Designing a minibinder against a GAF domain protein

Our target is a GAF domain protein from Pacificibacter marinus.

Its sequence is: MFEVNDPDVVALVGAVRDAVQSSGVVVWVSKPGGLHIVAHSGKPVQRPLDRVLQPRHTIGHLVTDMDRMLVCDDTLSHPLLAKSGAVREMGIMAYIGVPFHVGQAAVGGISAVHQHARRWDEADITCVKEAARRLSDLAQKALG

The minibinder starts out as: SEDEKDAKELLKIVEKAAKQNLSSEEKIEIAMAAYVILDWYGDVLDKKSLKKLKKAIKKLLSKTNDAWFIKFYKKMLKRIKELE

Backbone model:
């Protein structure tokens, strides 16, 4: 699908982080064995090249498997998300996650994450949704 | 364990919700909770809990005509079958 640090994906995560002013933006692909981080900007993931996250206790795996956007202004107040590794270990306090597709299949996603609870406004949500659409286009082209 | 305790607490919530009329927001939250029991805690569920979860999901599935919920609950039932 995408290579780690694909330059188009790297540019996209940077642009989204700037536009949304979040502490981090992450793109992942769902593969056997877990979530593979393709690119990120900011926190929480700084720079592991082999970035496989276990599907348990991750928000991204939930987003991908639901094939449904998840928007949470305050993860500590959410009864499910508060117990996740993303919150307890990485300190993600606000989250938008949007899946992207190849054909009908959700194959990965993009998230904006923040280190404090915050309100995600319509512009923030639209920005991440448009980035997911762009990722779907890029993913389709990468497969030929 | 703490994971077993968390899973059983979620299961009680899902079982109770399966017997109630839920708002649109509650339907999404309960579907997520049912999935989290399988996805995050599937390896610590005993057979009794798995049977209870399966029964609750079948009830929730029977109550909806929405394509997204039908697809998601059927995905969960398939995953439960693999754990059995």
């Amino acid at each position: 699908m995408f290579e780690v640090n694909d330059p188009d994906v790297v540019a996209l995560v940077g642009a989204v982080r700037d536009a949304v002013q979040s502490s981090g933006v992450v793109v992942w692909v769902s593969k056997p064995g877990g979530l593979h981080i393709v690119a990120h900007s900011g926190k929480p993931v700084q720079r592991p090249l082999d970035r496989v996250l276990q599907p348990r206790h991750t928000i991204g795996h939930l987003v991908t498997d639901m094939d449904r956007m998840l928007v949470c202004d305050d993860t500590l107040s959410h009864p499910l998300l508060a117990k996740s590794g993303a919150v307890r270990e990485m300190g993600i306090m606000a989250y938008i996650g949007v899946p992207f597709h190849v054909g009908q299949a959700a194959v990965g996603g993009i998230s904006a994450v923040h280190q404090h609870a915050r309100r995600w406004d319509e512009a923030d949500i639209t920005c991440v949704k448009e980035a997911a659409r762009r990722l779907s286009d890029l993913a389709q082209k990468a497969l030929g | 364990s703490e994971d077993e305790k968390d899973a059983k607490e979620l299961l009680k919530i899902v079982e109770k919700a399966a017997k109630q009329n839920l708002s649109s927001e509650e339907k999404i939250e309960i579907a997520m909770a049912a999935y989290v029991i399988l996805d995050w805690y599937g390896d610590v569920l005993d057979k009794k809990s798995l049977k209870k979860l399966k029964k609750a999901i079948k009830k929730l599935l029977s109550k909806t005509n929405d394509a997204w919920f039908i697809k998601f609950y059927k995905k969960m039932l398939k995953r439960i079958k693999e754990l059995e």

Every structure here, and every gain, loss or tie, is computed rather than measured.

We begin by putting tyrosine in place of Leu10, in the binder's first helix, and aspartate in place of Lys75, in its fourth. The leucine rests on target Leu80, and the lysine forms a salt bridge with target Asp65. Predicted binding strength is far lower than for the starting design, our running best. The tyrosine reaches additional residues, but the aspartate finds no partner. Facing one acid with another probably hurts.

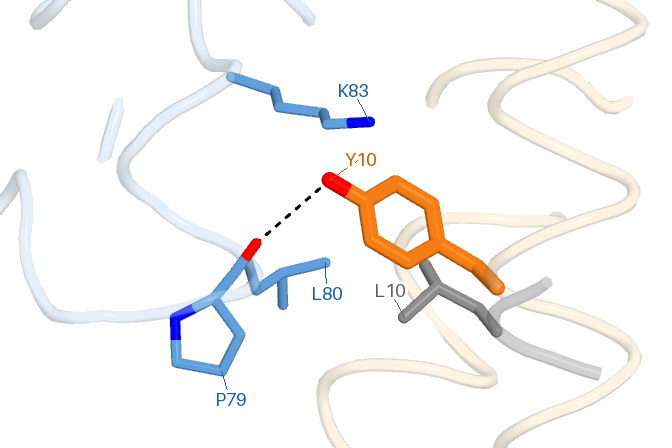
Tyrosine in place of Leu10, with the old side chain gray, the new one orange, and target Pro79, Leu80 and Lys83 blue. Only one of the repeated predictions is pictured each time, with dashes for its possible hydrogen bonds; the discussion ignores those that don't recur across predictions.

Next comes glycine in place of Leu10, with threonine for Ile28 and glutamine for Glu29 in the second helix. The originals touch target Leu80, Arg68 and His78, respectively. This variant is modelled as a much poorer binder. Threonine hydrogen-bonds to Arg68, but glutamine lets go of His78 and glycine hardly reaches Leu80. Binder Met32 and Trp40 also leave that leucine, so uncovering it may be costly.

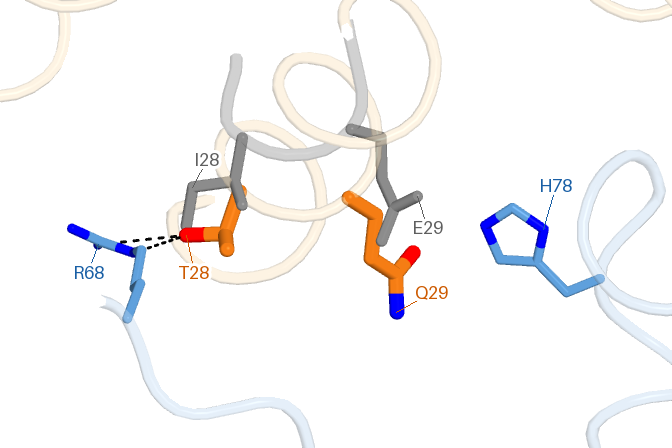
Threonine for Ile28 and glutamine for Glu29, with target Arg68 and His78.

Now we try lysine in place of Glu29, which hydrogen-bonds to target His78, and glutamate in place of Trp40, which lies further along the second helix against target Arg56, Leu80 and Ser84. Predicted engagement is reduced. Lysine only grazes Leu80, and glutamate holds on to Arg56 alone. The tryptophan's broad surface is probably missed.

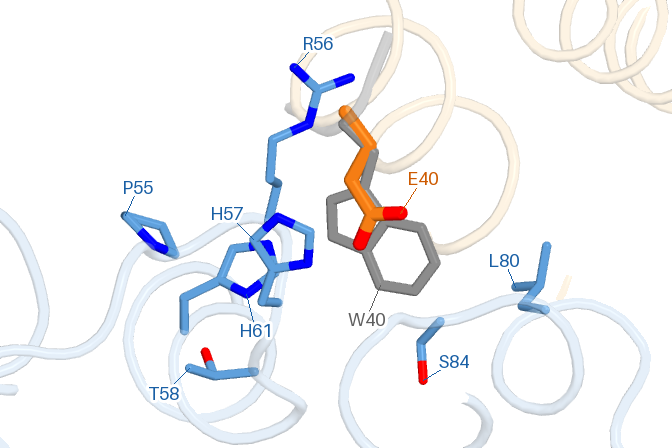
Glutamate in place of Trp40, with target Arg56, Leu80 and Ser84.

This step puts leucine in place of Ile28, isoleucine for Ala33 and phenylalanine for Trp68. The first two originals touch target Arg68 and Leu80, respectively. The tryptophan, in the fourth helix, covers target Met66 and Arg68 and hydrogen-bonds to the Met66 backbone. Computed binding strength is lower. Packing survives, but phenylalanine cannot donate that hydrogen bond, and binder Lys75 loses target Asp65. Those polar losses may explain the drop.

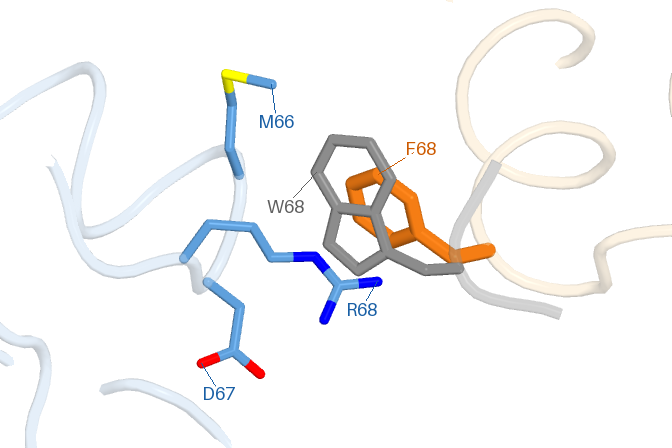
Phenylalanine in place of Trp68, with target Met66 and Arg68.

Consider proline in place of Asp6, a first-helix residue paired with target Lys83, and glycine in place of Ala33, which sits on target Leu80. The prediction is a badly compromised binder. The salt bridge disappears, and glycine scarcely meets the leucine. Both replacements can also destabilize helices, which could add to the damage.

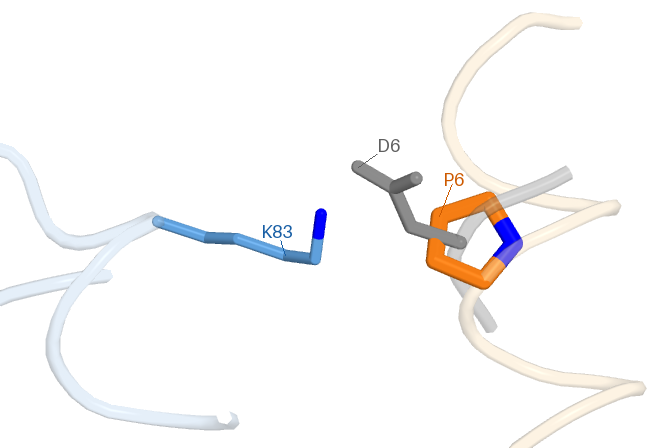
Proline in place of Asp6, with target Lys83.

Then we put serine in place of Asp3, aspartate for Glu29 and methionine for Val36. Asp3 has no lasting partner, Glu29 bonds to target His78, and Val36, in the second helix, brushes target Leu62 and Leu80. Modelled engagement falls. Methionine settles against both leucines, but the shorter acid loses its hydrogen bond, and binder Asp6 and Leu10 lose their contacts. Perhaps the longer methionine displaces the first helix.

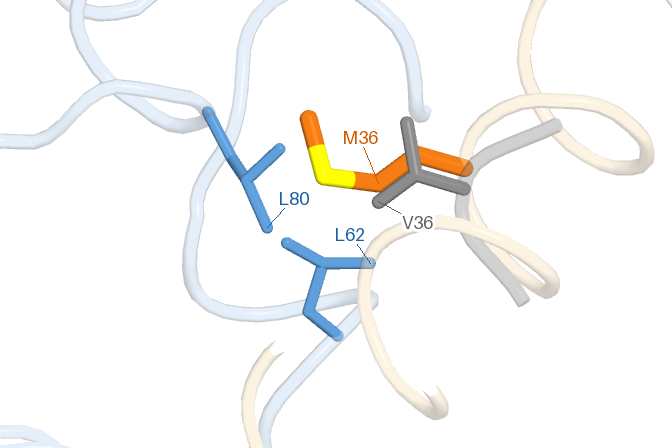
Methionine in place of Val36, with target Leu62 and Leu80.

What about histidine in place of Met32, isoleucine for Val36 and tyrosine for Asp43? Met32 reaches from the second helix to target Met66, Leu70 and Leu80, Val36 skims the nearby leucines, and Asp43, in a loop, pairs with target Arg56. Expected binding strength is far lower. The binder cannot be placed reliably, so contacts offer no explanation, though a polar histidine plausibly suits that oily patch poorly.

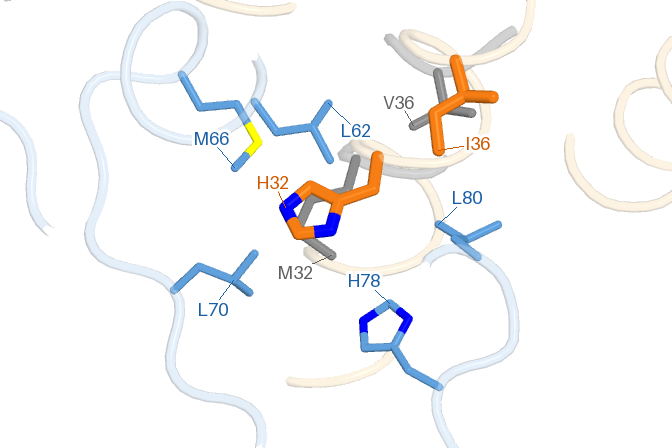
Histidine for Met32 and isoleucine for Val36, with target Leu62, Met66, Leu70 and Leu80.

We return to glutamate in place of Trp40, the neighbor of target Arg56, Leu80 and Ser84, now with asparagine for Ser49, a third-helix residue without steady contacts. The variant is predicted to be a weaker binder. Glutamate hydrogen-bonds to target His61 and, through its backbone, Arg56, while asparagine stays uninvolved. Those bonds apparently cannot replace the large ring's packing.

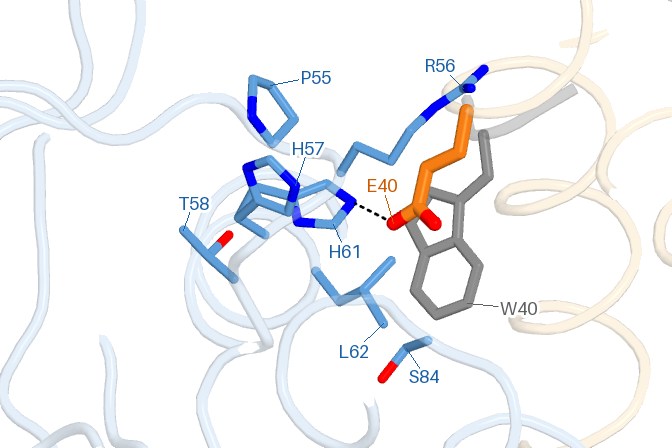
Glutamate in place of Trp40, with target Arg56, His61 and Ser84.

Next is isoleucine in place of Glu29 and asparagine in place of Ala33, changing the partners of target His78 and Leu80. Computed engagement drops sharply. No trustworthy arrangement of the complex emerges, so we can only suspect that a polar amide fits badly against the leucine.

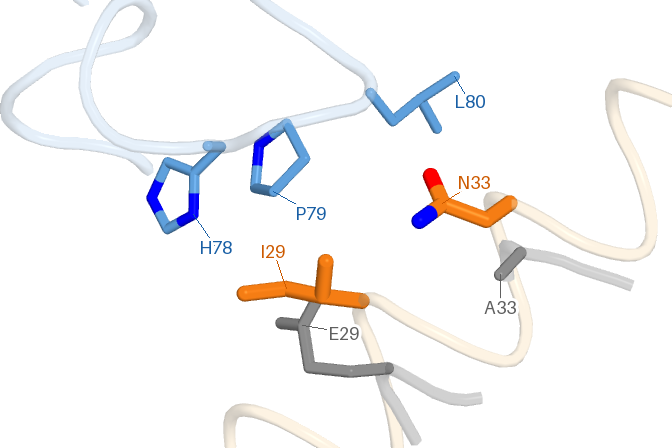
Isoleucine for Glu29 and asparagine for Ala33, with target His78, Pro79 and Leu80.

Now take isoleucine in place of Trp40 and methionine in place of Phe72. The tryptophan spans target Arg56, Leu80 and Ser84, and the phenylalanine, in the fourth helix, leans on target Met66. Predicted binding strength is far below the running best. Methionine keeps its contact, but isoleucine reaches only Arg56, again suggesting that binder position 40 needs a broad side chain.

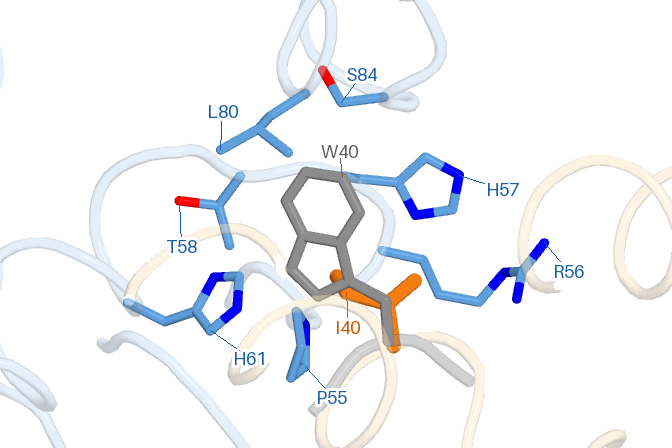
Isoleucine in place of Trp40, with target Arg56, Leu80 and Ser84.

Here we put glutamine in place of Glu29, the partner of target His78, and proline in place of Tyr35, which lies against target Leu62 and hydrogen-bonds to Asp65. This is modelled as a far weaker binder. Both hydrogen bonds vanish, although proline still touches Leu62. A proline within the second helix may well distort it.

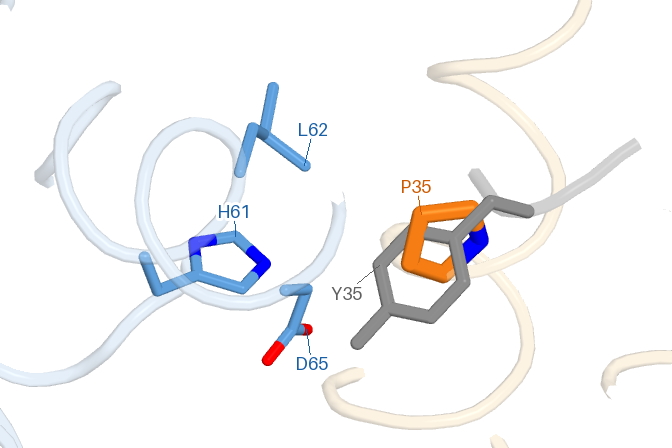
Proline in place of Tyr35, with target His61, Leu62 and Asp65.

The next mutations are arginine in place of Ile28, beside target Arg68, and histidine in place of Glu29, beside target His78. Predicted engagement is comparable to the running best, which remains the starting design. Arginine bonds to the backbone of target Met69 but approaches the like charge of Arg68, while histidine lies against target Pro79 and Leu80. Gains and losses may cancel.

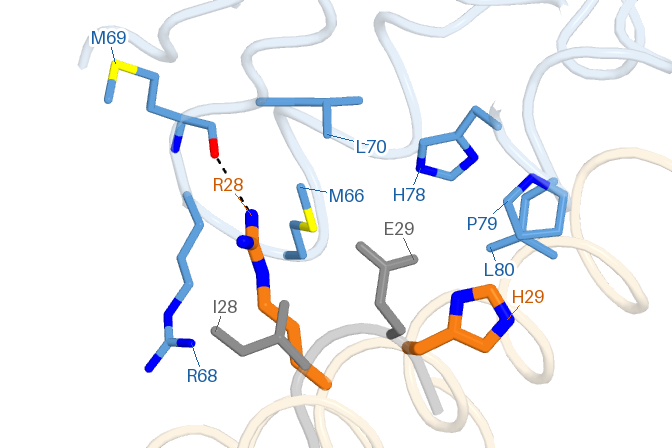
Arginine for Ile28 and histidine for Glu29, with target Arg68, Met69, Pro79 and Leu80.

We move to isoleucine in place of Leu10, which touches target Leu80, and phenylalanine in place of Glu29, which bonds to target His78. Computed binding strength is higher, and both mutations are carried forward. Phenylalanine lies across target His78, Pro79 and Leu80, while isoleucine meets both Leu80 and Lys83. The first helix also gains salt bridges. An aromatic face probably suits this largely nonpolar stretch better than an acid, though neither mutation is tested alone.

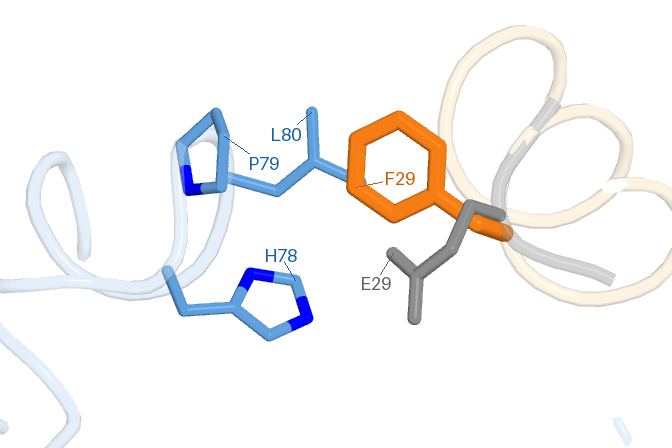
Phenylalanine in place of Glu29, with target His78, Pro79 and Leu80.

From that design, we try glutamine in place of Glu9, arginine for Phe29 and glycine for Ala33. Glu9, in the first helix, pairs with target Lys83, and the other two help cover target Leu80. The variant is expected to be a much poorer binder. The salt bridge goes, and each new residue makes only glancing contact, so lost packing and lost charge pairing probably both contribute.

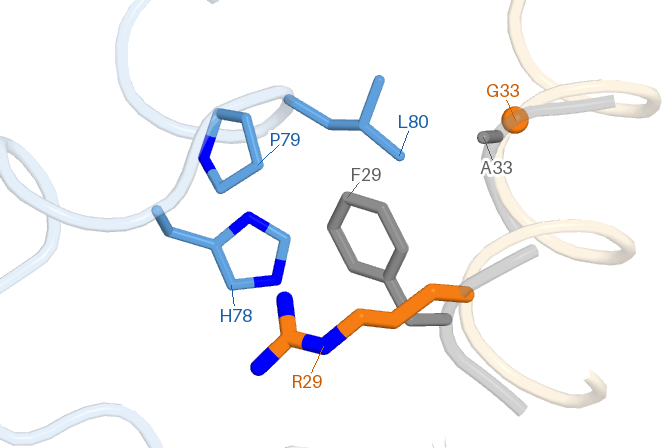
Arginine for Phe29 and glycine for Ala33, with target His78, Pro79 and Leu80.

Then comes aspartate in place of Met32, now nestled among target Leu62, Met66 and Leu80, and leucine in place of Phe72, also on Met66. Modelled engagement is greatly reduced. Both replacements touch Met66, and aspartate pairs with target Arg68, but it abandons the leucines. A salt bridge seems poor compensation for bringing charge into this hydrophobic patch.

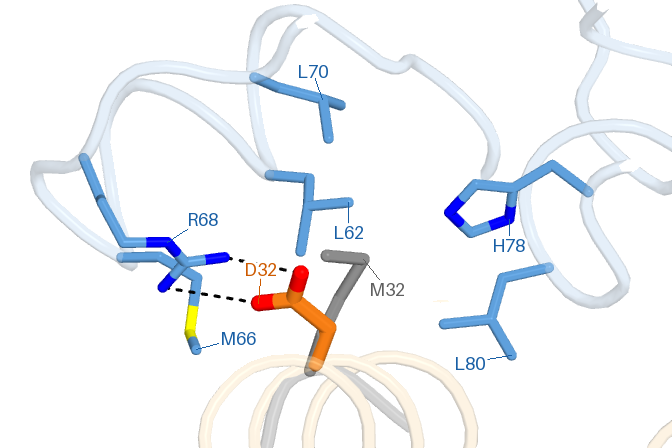
Aspartate in place of Met32, with target Leu62, Met66, Arg68 and Leu80.

This step puts isoleucine in place of Val36, which now rests on target Leu62, and glutamine in place of Phe72, on target Met66. Predicted binding strength rises, giving a new running best. Isoleucine bridges target Leu62 and Leu80, and glutamine keeps touching Met66 while hydrogen-bonding to its backbone. Fuller packing, the added bond or both could be responsible.

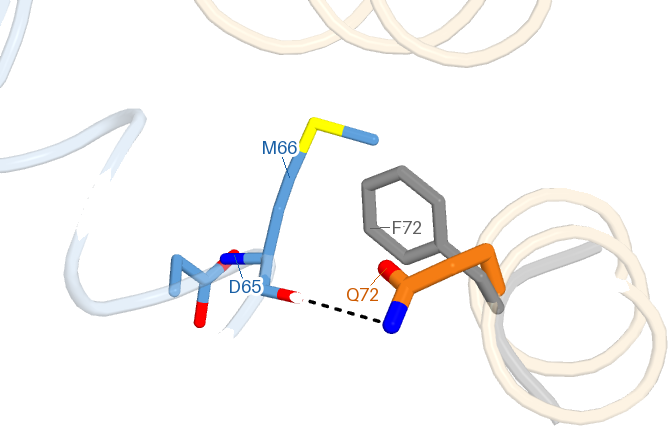
Glutamine in place of Phe72, with target Asp65 and Met66.

Now we put methionine in place of Ile13, valine for Tyr35 and threonine for Asp39. Ile13, in the first helix, has no steady partner. Tyr35 touches target Leu62 and Met66 and bonds to His61 and Asp65, while Asp39, a turn along, also bonds to His61. The variant is modelled as an improved binder, and all three mutations stay. Methionine just brushes target Leu80, valine keeps Leu62 and Met66, and threonine rests on His61. Compact, uncharged side chains may fit better beside the target's acidic Asp65, even at the cost of hydrogen bonds.

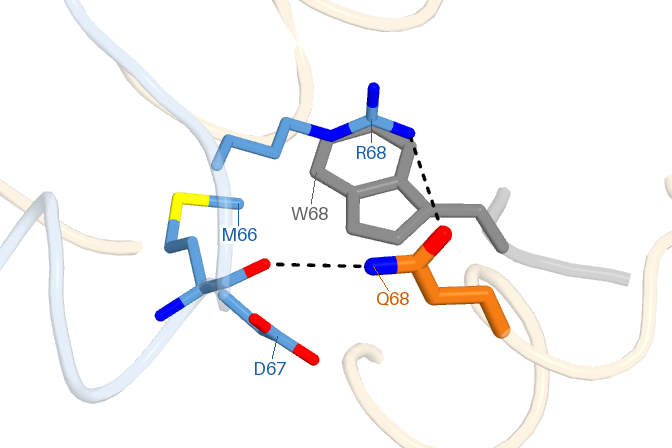
Glutamine in place of Trp68, with target Met66, Asp67 and Arg68.

One step comes just before those three mutations, and so starts from the design that has newly gained Ile36 and Gln72. It puts glutamine in place of Trp68, which covers target Met66 and Arg68, and alanine in place of Lys75, the partner of target Asp65. Predicted engagement is far below that design's, and neither mutation is kept. Glutamine preserves the bond to the Met66 backbone but loses the packing, and alanine reaches nothing. The hydrogen bond alone seems insufficient, and the running best advances through Met13, Val35 and Thr39 instead.

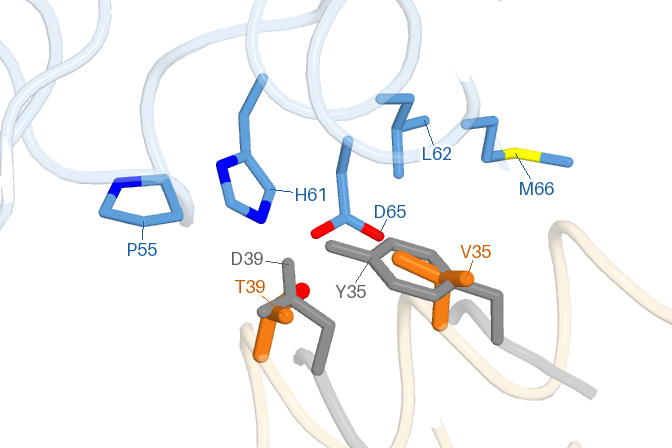
Valine for Tyr35 and threonine for Asp39, with target His61, Leu62, Asp65 and Met66.

From that running best, we try tryptophan in place of Ile28, which touches target Arg68, with tyrosine back in place of Val35 and valine back in place of Ile36. That pair covers target Leu62, Met66 and Leu80. Computed binding strength is lower. Tryptophan adds contact with Met66 and tyrosine regains its bond to target Asp65, but valine falls short of Leu80 and binder Lys75 loses its salt bridge. Those losses may outweigh the gains.

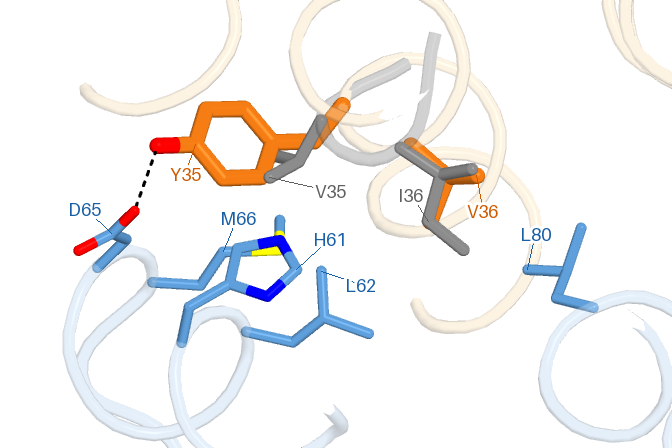
Tyrosine for Val35 and valine for Ile36, with target Leu62, Asp65, Met66 and Leu80.

The best design overall carries Ile10, Met13, Phe29, Val35, Ile36, Thr39 and Gln72, and is predicted to bind far better than the start.

Its sequence is: SEDEKDAKEILKMVEKAAKQNLSSEEKIFIAMAAVIILTWYGDVLDKKSLKKLKKAIKKLLSKTNDAWFIKQYKKMLKRIKELE

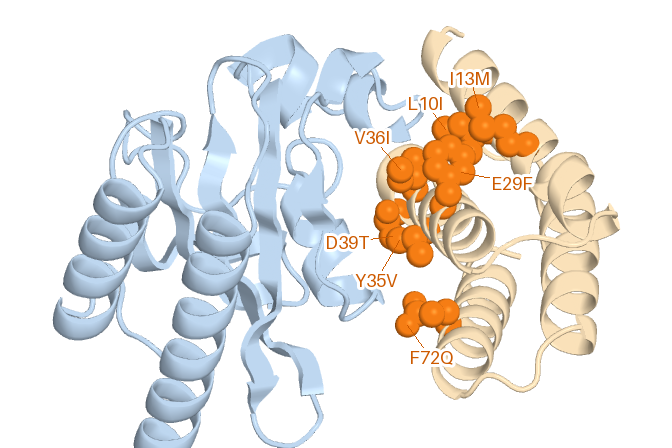
The final complex, with the target pale blue, the binder pale orange and the changed side chains as orange spheres.

So what does this target want? The predictions favor a hydrophobic face over target Leu62, Met66 and Leu80: on the binder, an aromatic ring at 29, methionine at 32, alanine at 33, isoleucine at 10 and 36, and compact, uncharged residues at 35 and 39. Around that face, they favor tryptophans at 40 and 68, hydrogen-bond donors at 68 and 72 for the target's Met66 backbone, lysine at 75 for target Asp65, and acids at 6 and 9 for target Lys83. Because the mutations come in groups, these preferences are inferences. They argue against polar or charged residues in the oily center, glycine or proline in the contacting helices, and shrinking either tryptophan.